Nanobody mutations at the surface of ribonuclease VapC

The target was ribonuclease VapC from an unclassified Chloroflexota bacterium.

Target sequence: MAQVSFLLDTDILVDWLHGRPWTKELLRAKNTNLYCSSVTRKELLSKPGLRDRERRRVLSLMRHMRVLVVDQGIAAATSELLAKYASHSLQVEDALIAATAWQKKLPLLTRNRKHYEFIAEITLADLP

Starting nanobody sequence: EVQLVESGGGLVQPGGSLRLSCTTSTSIFSIILIGWYRQAPGKQRELVASITSEGVAIYADSMKGRFTISRDNARNTVFLEMNNLTTEDTAVYYCNAGVPAEISLTENYWGQGTQVTVSS

Here is the predicted structure of the unmutated complex.
């Protein structure tokens, strides 16, 4: 069986947490491996005023995916992307996500395609 | 609201060193990315270095080997050690912090900037 893998940007996880109907297709996909960055996990868990119920929902969501740490290779790739795409106003957090997708050879799933579409090193996945 | 206070700028001769500090009004554990940007006259603001909550440093390619970013979690402070400075390093240096927000994914806060001048 073929395995399909995606790196999920934060906005996809927010849509999932908000119960957006299209995210149900990600849950039903057979042989699909889901990943996110440790930066994304930190974003979701470090919100000011995060209540215990919300925290449990985030932790429950994290069980559906593997969390990828930012290692030295990803950090170096982030620097390379920032230098190469300086003229596109690439932000550090976006570059870090793109570098993760690049280094881990994962298609990136995001609603913010305009933030990433100019980055030749990565592939953007289609939204369902 | 998050406030960022920079210090440590000043006048230094070529080849000299400076240490910049950025102290945050919120816990540094709640900050996703914190670091330094600089803007020289007539140029766009550019990344110098940023550091993740886990301590992983990201440097602009041109800064590698000369600059070191570090964090003191107990003091909610991030440092930039700048060595072997040249006149091309003359700029206003700004602290920037990305902080998660309830409605948006991350809000960016900026300090007022500290001047670094490298001159003979």
């Amino acid at each position: 069986m073929a395995q399909v893998s995606f790196l999920l940007d934060t906005d996809i996880l927010v849509d999932w947490l908000h119960g957006r109907p299209w995210t149900k297709e990600l849950l039903r996909a057979k042989n699909t491996n889901l990943y996110c960055s440790s930066v994304t996990r930190k974003e979701l868990l470090s919100k000011p005023g995060l209540r215990d119920r919300e925290r449990r929902r985030v932790l429950s969501l994290m069980r559906h995916m593997r969390v990828l740490v930012v290692d030295q290779g990803i950090a170096a790739a982030t620097s390379e992307l920032l230098a190469k795409y300086a003229s596109h106003s690439l932000q550090v957090e976006d570059a870090l996500i793109a570098a993760t997708a690049w280094q881990k050879k994962l298609p990136l799933l995001t609603r913010n395609r305009k933030h990433y579409e100019f980055i030749a090193e990565i592939t953007l996945a289609d939204l369902p | 609201e998050v406030q960022l206070v920079e210090s440590g700028g000043g006048l230094v001769q070529p080849g000299g060193s400076l240490r910049l500090s950025c102290t945050t009004s919120t816990s540094i554990f709640s900050i996703i990315l914190i670091g330094w940007y600089r803007q020289a006259p007539g140029k766009q603001r550019e990344l110098v270095a940023s550091i993740t909550s886990e301590g992983v440093a990201i440097y602009a390619d041109s800064m590698k080997g000369r600059f070191t970013i570090s964090r003191d979690n107990a003091r909610n402070t991030v440092f930039l050690e700048m060595n072997n400075l040249t006149t091309e390093d003359t700029a206003v240096y700004y602290c920037n912090a990305g902080v998660p927000a309830e409605i948006s994914l991350t809000e960016n806060y900026w300090g007022q900037g500290t001047q670094v001048t490298v001159s003979s």

The site was mostly helical, with a polar patch around Lys42, Glu43 and Ser46 and a more hydrophobic one including Val70, Ala75, Val92 and Leu96. Both chains were numbered sequentially, without an antibody scheme. All structures and outcomes were computed rather than measured, and real binding may differ.

1. With L33R, Y59F, P100A and E102Q, the predicted complex was far less stable than with the starting nanobody, which remained the working design. Binder Arg33 formed a salt bridge with target Glu93 but lost leucine's contact with Leu96. Of proline's target partners, Glu43, Ser46 and Lys47, Ala100 kept only Ser46. Phe59 retained the backbone hydrogen bond to target Ser79, and Gln102 added a bond to the target's Pro48 backbone. Lost packing may have outweighed the polar gains.

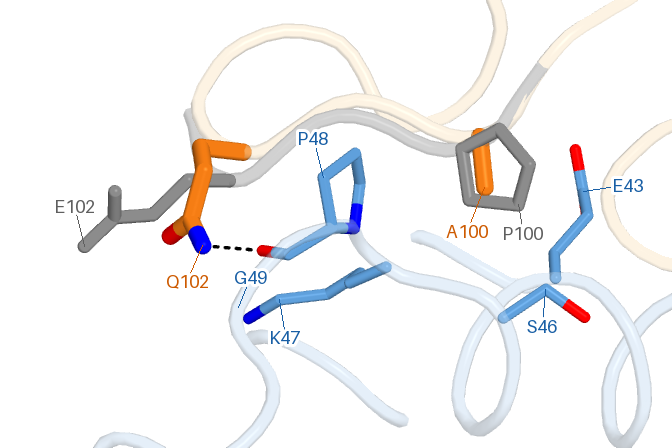
P100A and E102Q near target Glu43, Ser46, Lys47 and Pro48, with old side chains gray, new ones orange and target residues blue. Each close-up shows one of several predicted models, with close polar atoms joined by dashes; the text counts only contacts that most of the models share.

2. The F29L candidate was predicted to associate about as readily as the working design and was not kept. This CDR1 position hydrogen-bonded to target Lys42 through its backbone before and after, which probably explained the tolerance.

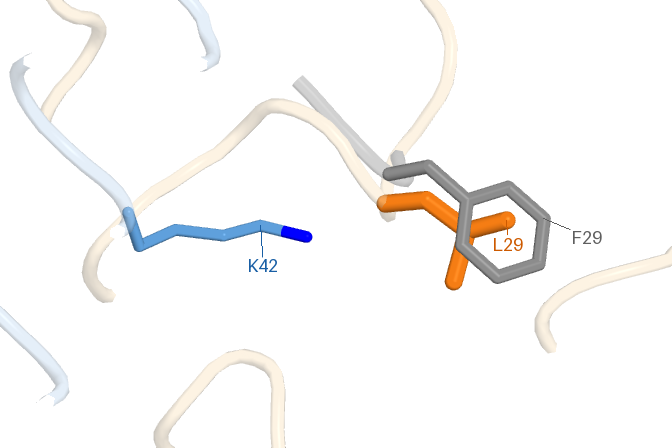
F29L beside target Lys42.

3. Together, S30N, I32L, L105P and T106S were very harmful to modelled binding. In CDR1, Ser30 had grazed target Ser46, and Ile32 had rested against Lys42 and Glu43. In CDR3, Leu105 had contacted target Thr10, and Thr106 had hydrogen-bonded to Glu43. The candidate could not be placed reliably, leaving its contacts unknown.

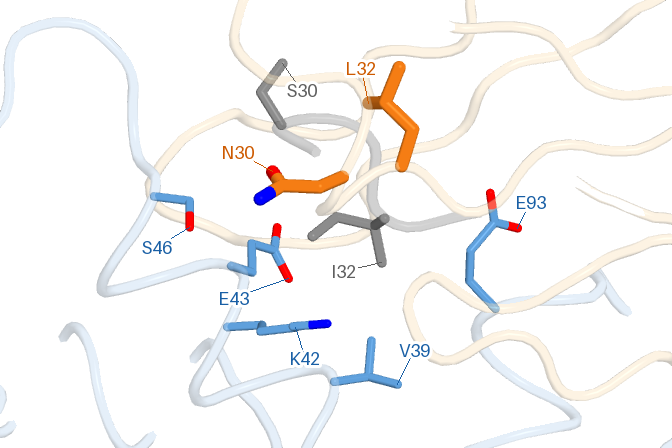
I32L and S30N near target Val39, Lys42, Glu43 and Ser46.

4. S53Q, in CDR2, was a predicted step back from the working design. Gln53 kept serine's packing against target Lys42 and added a hydrogen bond, while binder Glu54 gained a salt bridge to the same lysine. However, binder Phe29 lost its backbone bond there, suggesting that the new partners drew Lys42 out of a better arrangement.

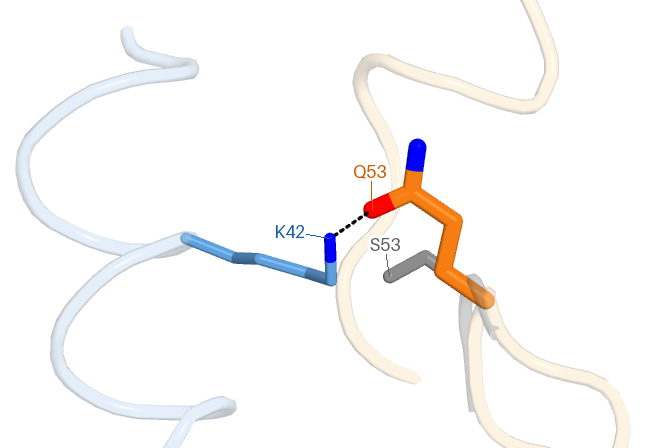
S53Q beside target Lys42.

5. After V56H, predicted affinity fell sharply. Val56 in CDR2 had packed against target Val70, whereas histidine hydrogen-bonded to that residue's backbone and leaned on Asp71. The polar bond was apparently a poor substitute for a compact hydrophobic contact.

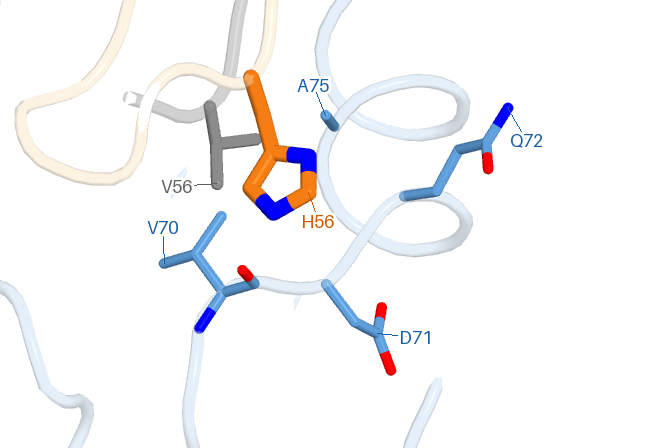
V56H near target Val70, Asp71, Gln72 and Ala75.

6. S50L, S53G, I58L and P100R brought a large loss in predicted complex formation. Ile58 in CDR2 had nestled against target Ala75, Thr78 and Leu96, while Ser50 had only brushed Val92. Binder Ser53 and Pro100 had both met the polar patch. No dependable pose emerged, and no single mutation could be blamed.

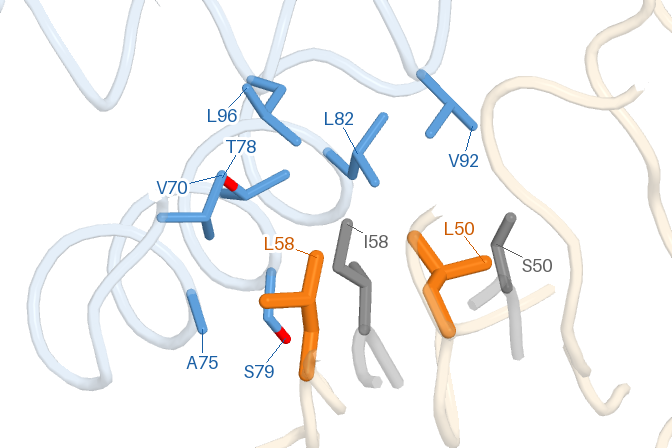
I58L and S50L near target Ala75, Thr78, Val92 and Leu96.

7. With S53Y, A57P, I58E and T106N, the complex was expected to be far less stable. Its geometry was uncertain. Glu58 put a charge where isoleucine had met a largely nonpolar surface, a plausible cost. Proline at the marginal position 57, extra bulk near target Lys42 or a changed partner for target Glu43 could also have contributed.

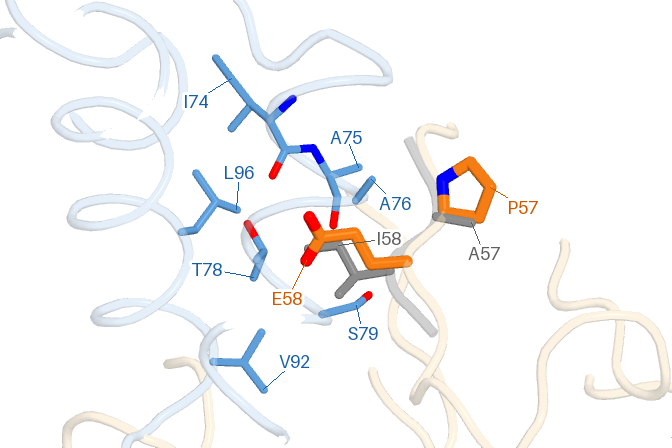
I58E and A57P laid onto the earlier design's pose, near target Ala75, Thr78 and Leu96.

8. The candidate carrying F29M, S30G, P100L and L105H was predicted to associate less readily than the working design. Met29 lacked the backbone bond to target Lys42, and Gly30, like serine, only skimmed Ser46. Leu100 retained just target Glu43, and His105 lost leucine's packing on Thr10. New contacts from binder Ile32 to target Val39 and binder Thr106 to target Glu93 apparently did not compensate.

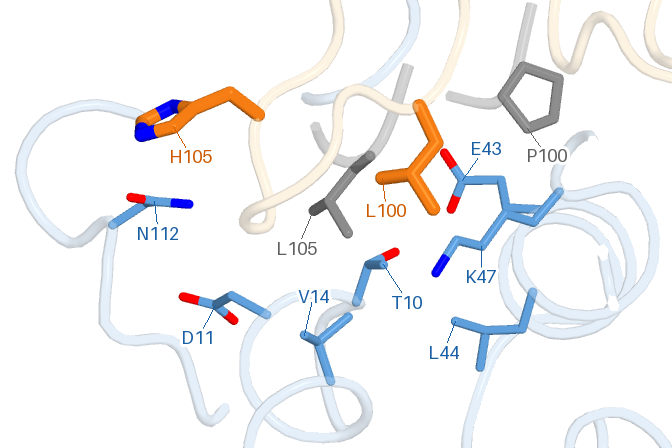
P100L and L105H near target Thr10, Glu43, Lys47 and Asn112.

9. S50R, A57N, I58F and Y59G, all in CDR2, badly harmed predicted binding. No trustworthy placement was found. Larger side chains at 50 and 58 may have crowded the target's hydrophobic patch, while Gly59 may have loosened the backbone that had bonded to target Ser79.

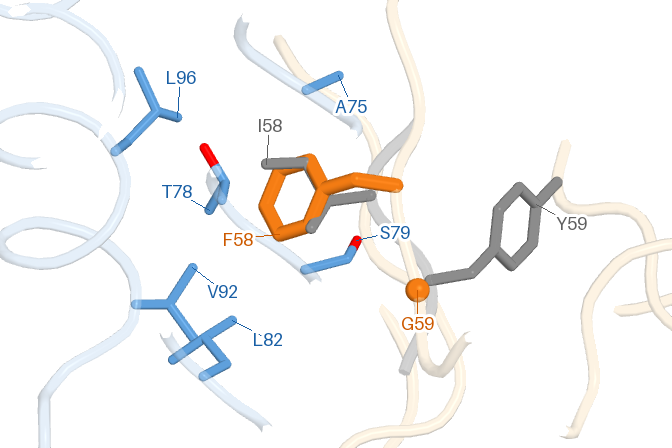
I58F and Y59G near target Ala75, Thr78, Ser79 and Leu96.

10. I58Y alone was a large predicted regression from the working design. Replacing this one isoleucine was enough to leave the pose unresolved. The space between target Ala75, Thr78 and Leu96 probably suited a compact aliphatic side chain better than a long aromatic one with a polar tip.

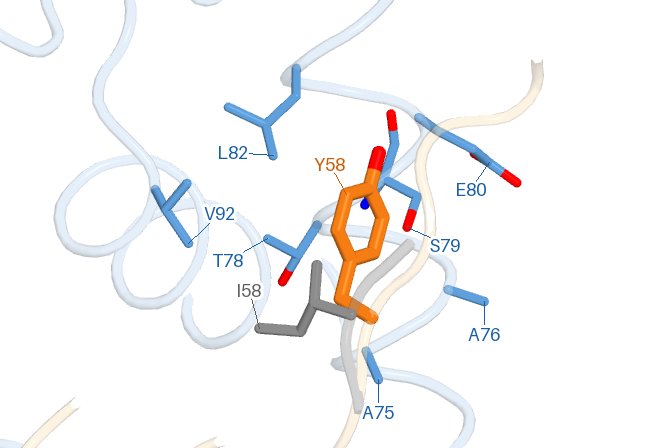
I58Y laid onto the earlier design's pose, near target Ala75, Thr78, Ser79 and Leu82.

11. After A101T, predicted affinity improved, and this candidate became the working design. Both alanine and threonine at this CDR3 position lay at the very edge of contact with target Lys47 and Pro48, so the contacts did not explain the gain.

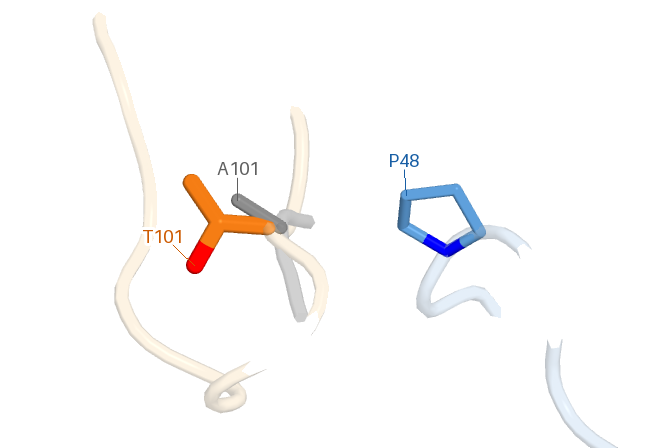
A101T beside target Pro48.

12. I32L caused a large loss in modelled complex formation. Isoleucine had packed against target Lys42 and Glu43, but leucine held no consistent contact. Binder Ile31 picked up target Lys42 and Ser46, while binder Phe29, Asp61 and Pro100 lost contacts with target Lys42, Ser79 and Ser46, respectively. Because the two side chains are isomers, branching probably mattered more than hydrophobicity.

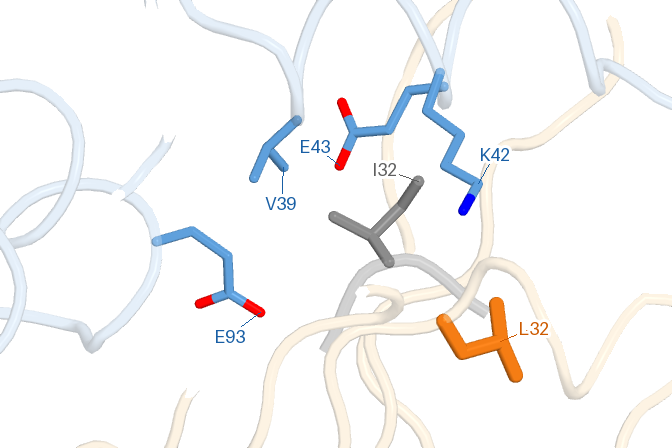
I32L near target Val39, Lys42, Glu43 and Glu93.

13. With I32L, S50N, I58K and S104Q, the computed complex was far less stable. The nanobody had no reliable position on the target. Both serines had been peripheral, whereas I32L had already been damaging alone, and Lys58 probably added the cost of a charge facing the hydrophobic patch.

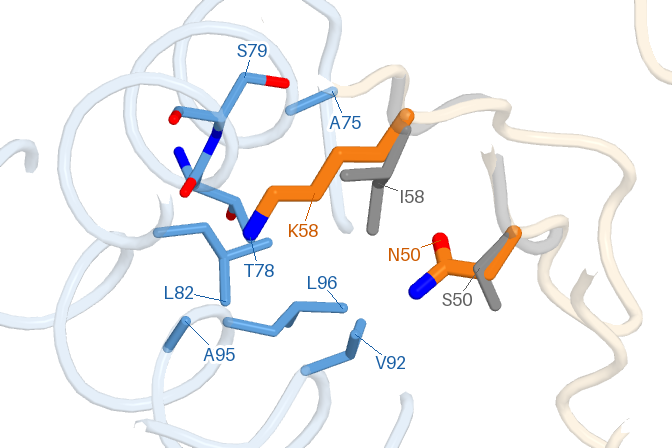
I58K and S50N laid onto the earlier design's pose, near target Ala75, Thr78, Val92 and Leu96.

14. The candidate with F29Y, Y59T, T101V and S104T was predicted to associate much less readily than the working design. Tyr29 and Thr59 preserved their backbone bonds, Val101 remained marginal, and Thr104 gained packing against target Val14. Elsewhere, binder Ile32 lost target Lys42, and framework Leu47 lost target Val92, which may have accounted for the decline.

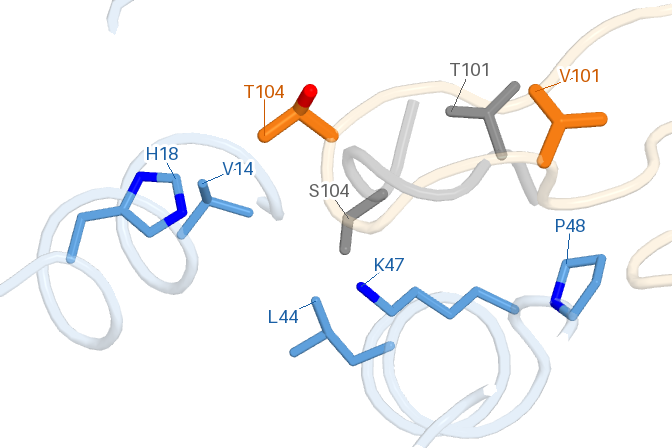
S104T and T101V near target Val14, Leu44, Lys47 and Pro48.

15. F29D, G98N, E102R and S104K together benefited predicted binding and were carried forward. Asp29 kept the backbone bond to target Lys42. In CDR3, Asn98 hydrogen-bonded to target Glu93, where glycine had made no lasting contact. Arg102 exchanged glutamate's backbone bond to target Lys47 for packing on Pro48 and a bond to its backbone. Lys104 had no steady partner. Binder Leu105 regained target Thr10, and at target Glu43, binder Thr106 switched from hydrogen bonding to packing while Pro100 lost contact. The new bonds plausibly helped, but no mutation was tested alone.

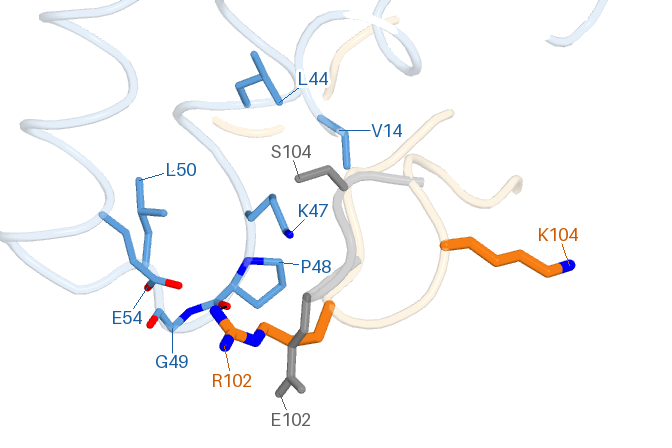
E102R and S104K near target Val14, Lys47, Pro48 and Gly49.

The best design overall carried F29D, G98N, A101T, E102R and S104K. It had a confidently modelled interface and was predicted to bind far better than the start.

Final sequence: EVQLVESGGGLVQPGGSLRLSCTTSTSIDSIILIGWYRQAPGKQRELVASITSEGVAIYADSMKGRFTISRDNARNTVFLEMNNLTTEDTAVYYCNANVPTRIKLTENYWGQGTQVTVSS

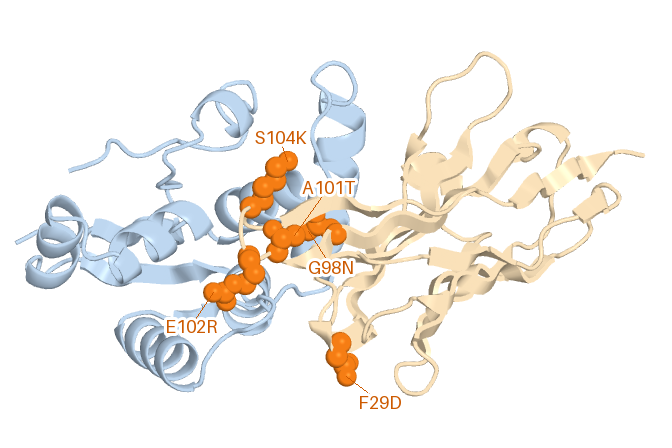
The final complex, with the target pale blue, the binder pale orange and side chains differing from the start as orange spheres.

For this target, the predictions favored keeping the binder's aliphatic contacts: Ile32 against target Lys42 and Glu43, Val56 against Val70, and Ile58 against Ala75, Thr78 and Leu96. Binder Leu33 and Pro100 also appeared worth keeping, though they were changed only in combinations. Positions 29 and 59 bonded through their backbones, and those bonds survived several side chains.

The predicted gains involved mostly CDR3: Thr101 alone, then a group that included Asn98 facing target Glu93 and Arg102 on target Pro48. The predictions disfavored altered branching at 32, histidine at 56, tyrosine and probably charge at 58, and glutamine at 53. A new hydrogen bond or salt bridge often failed to repay the contacts lost with it.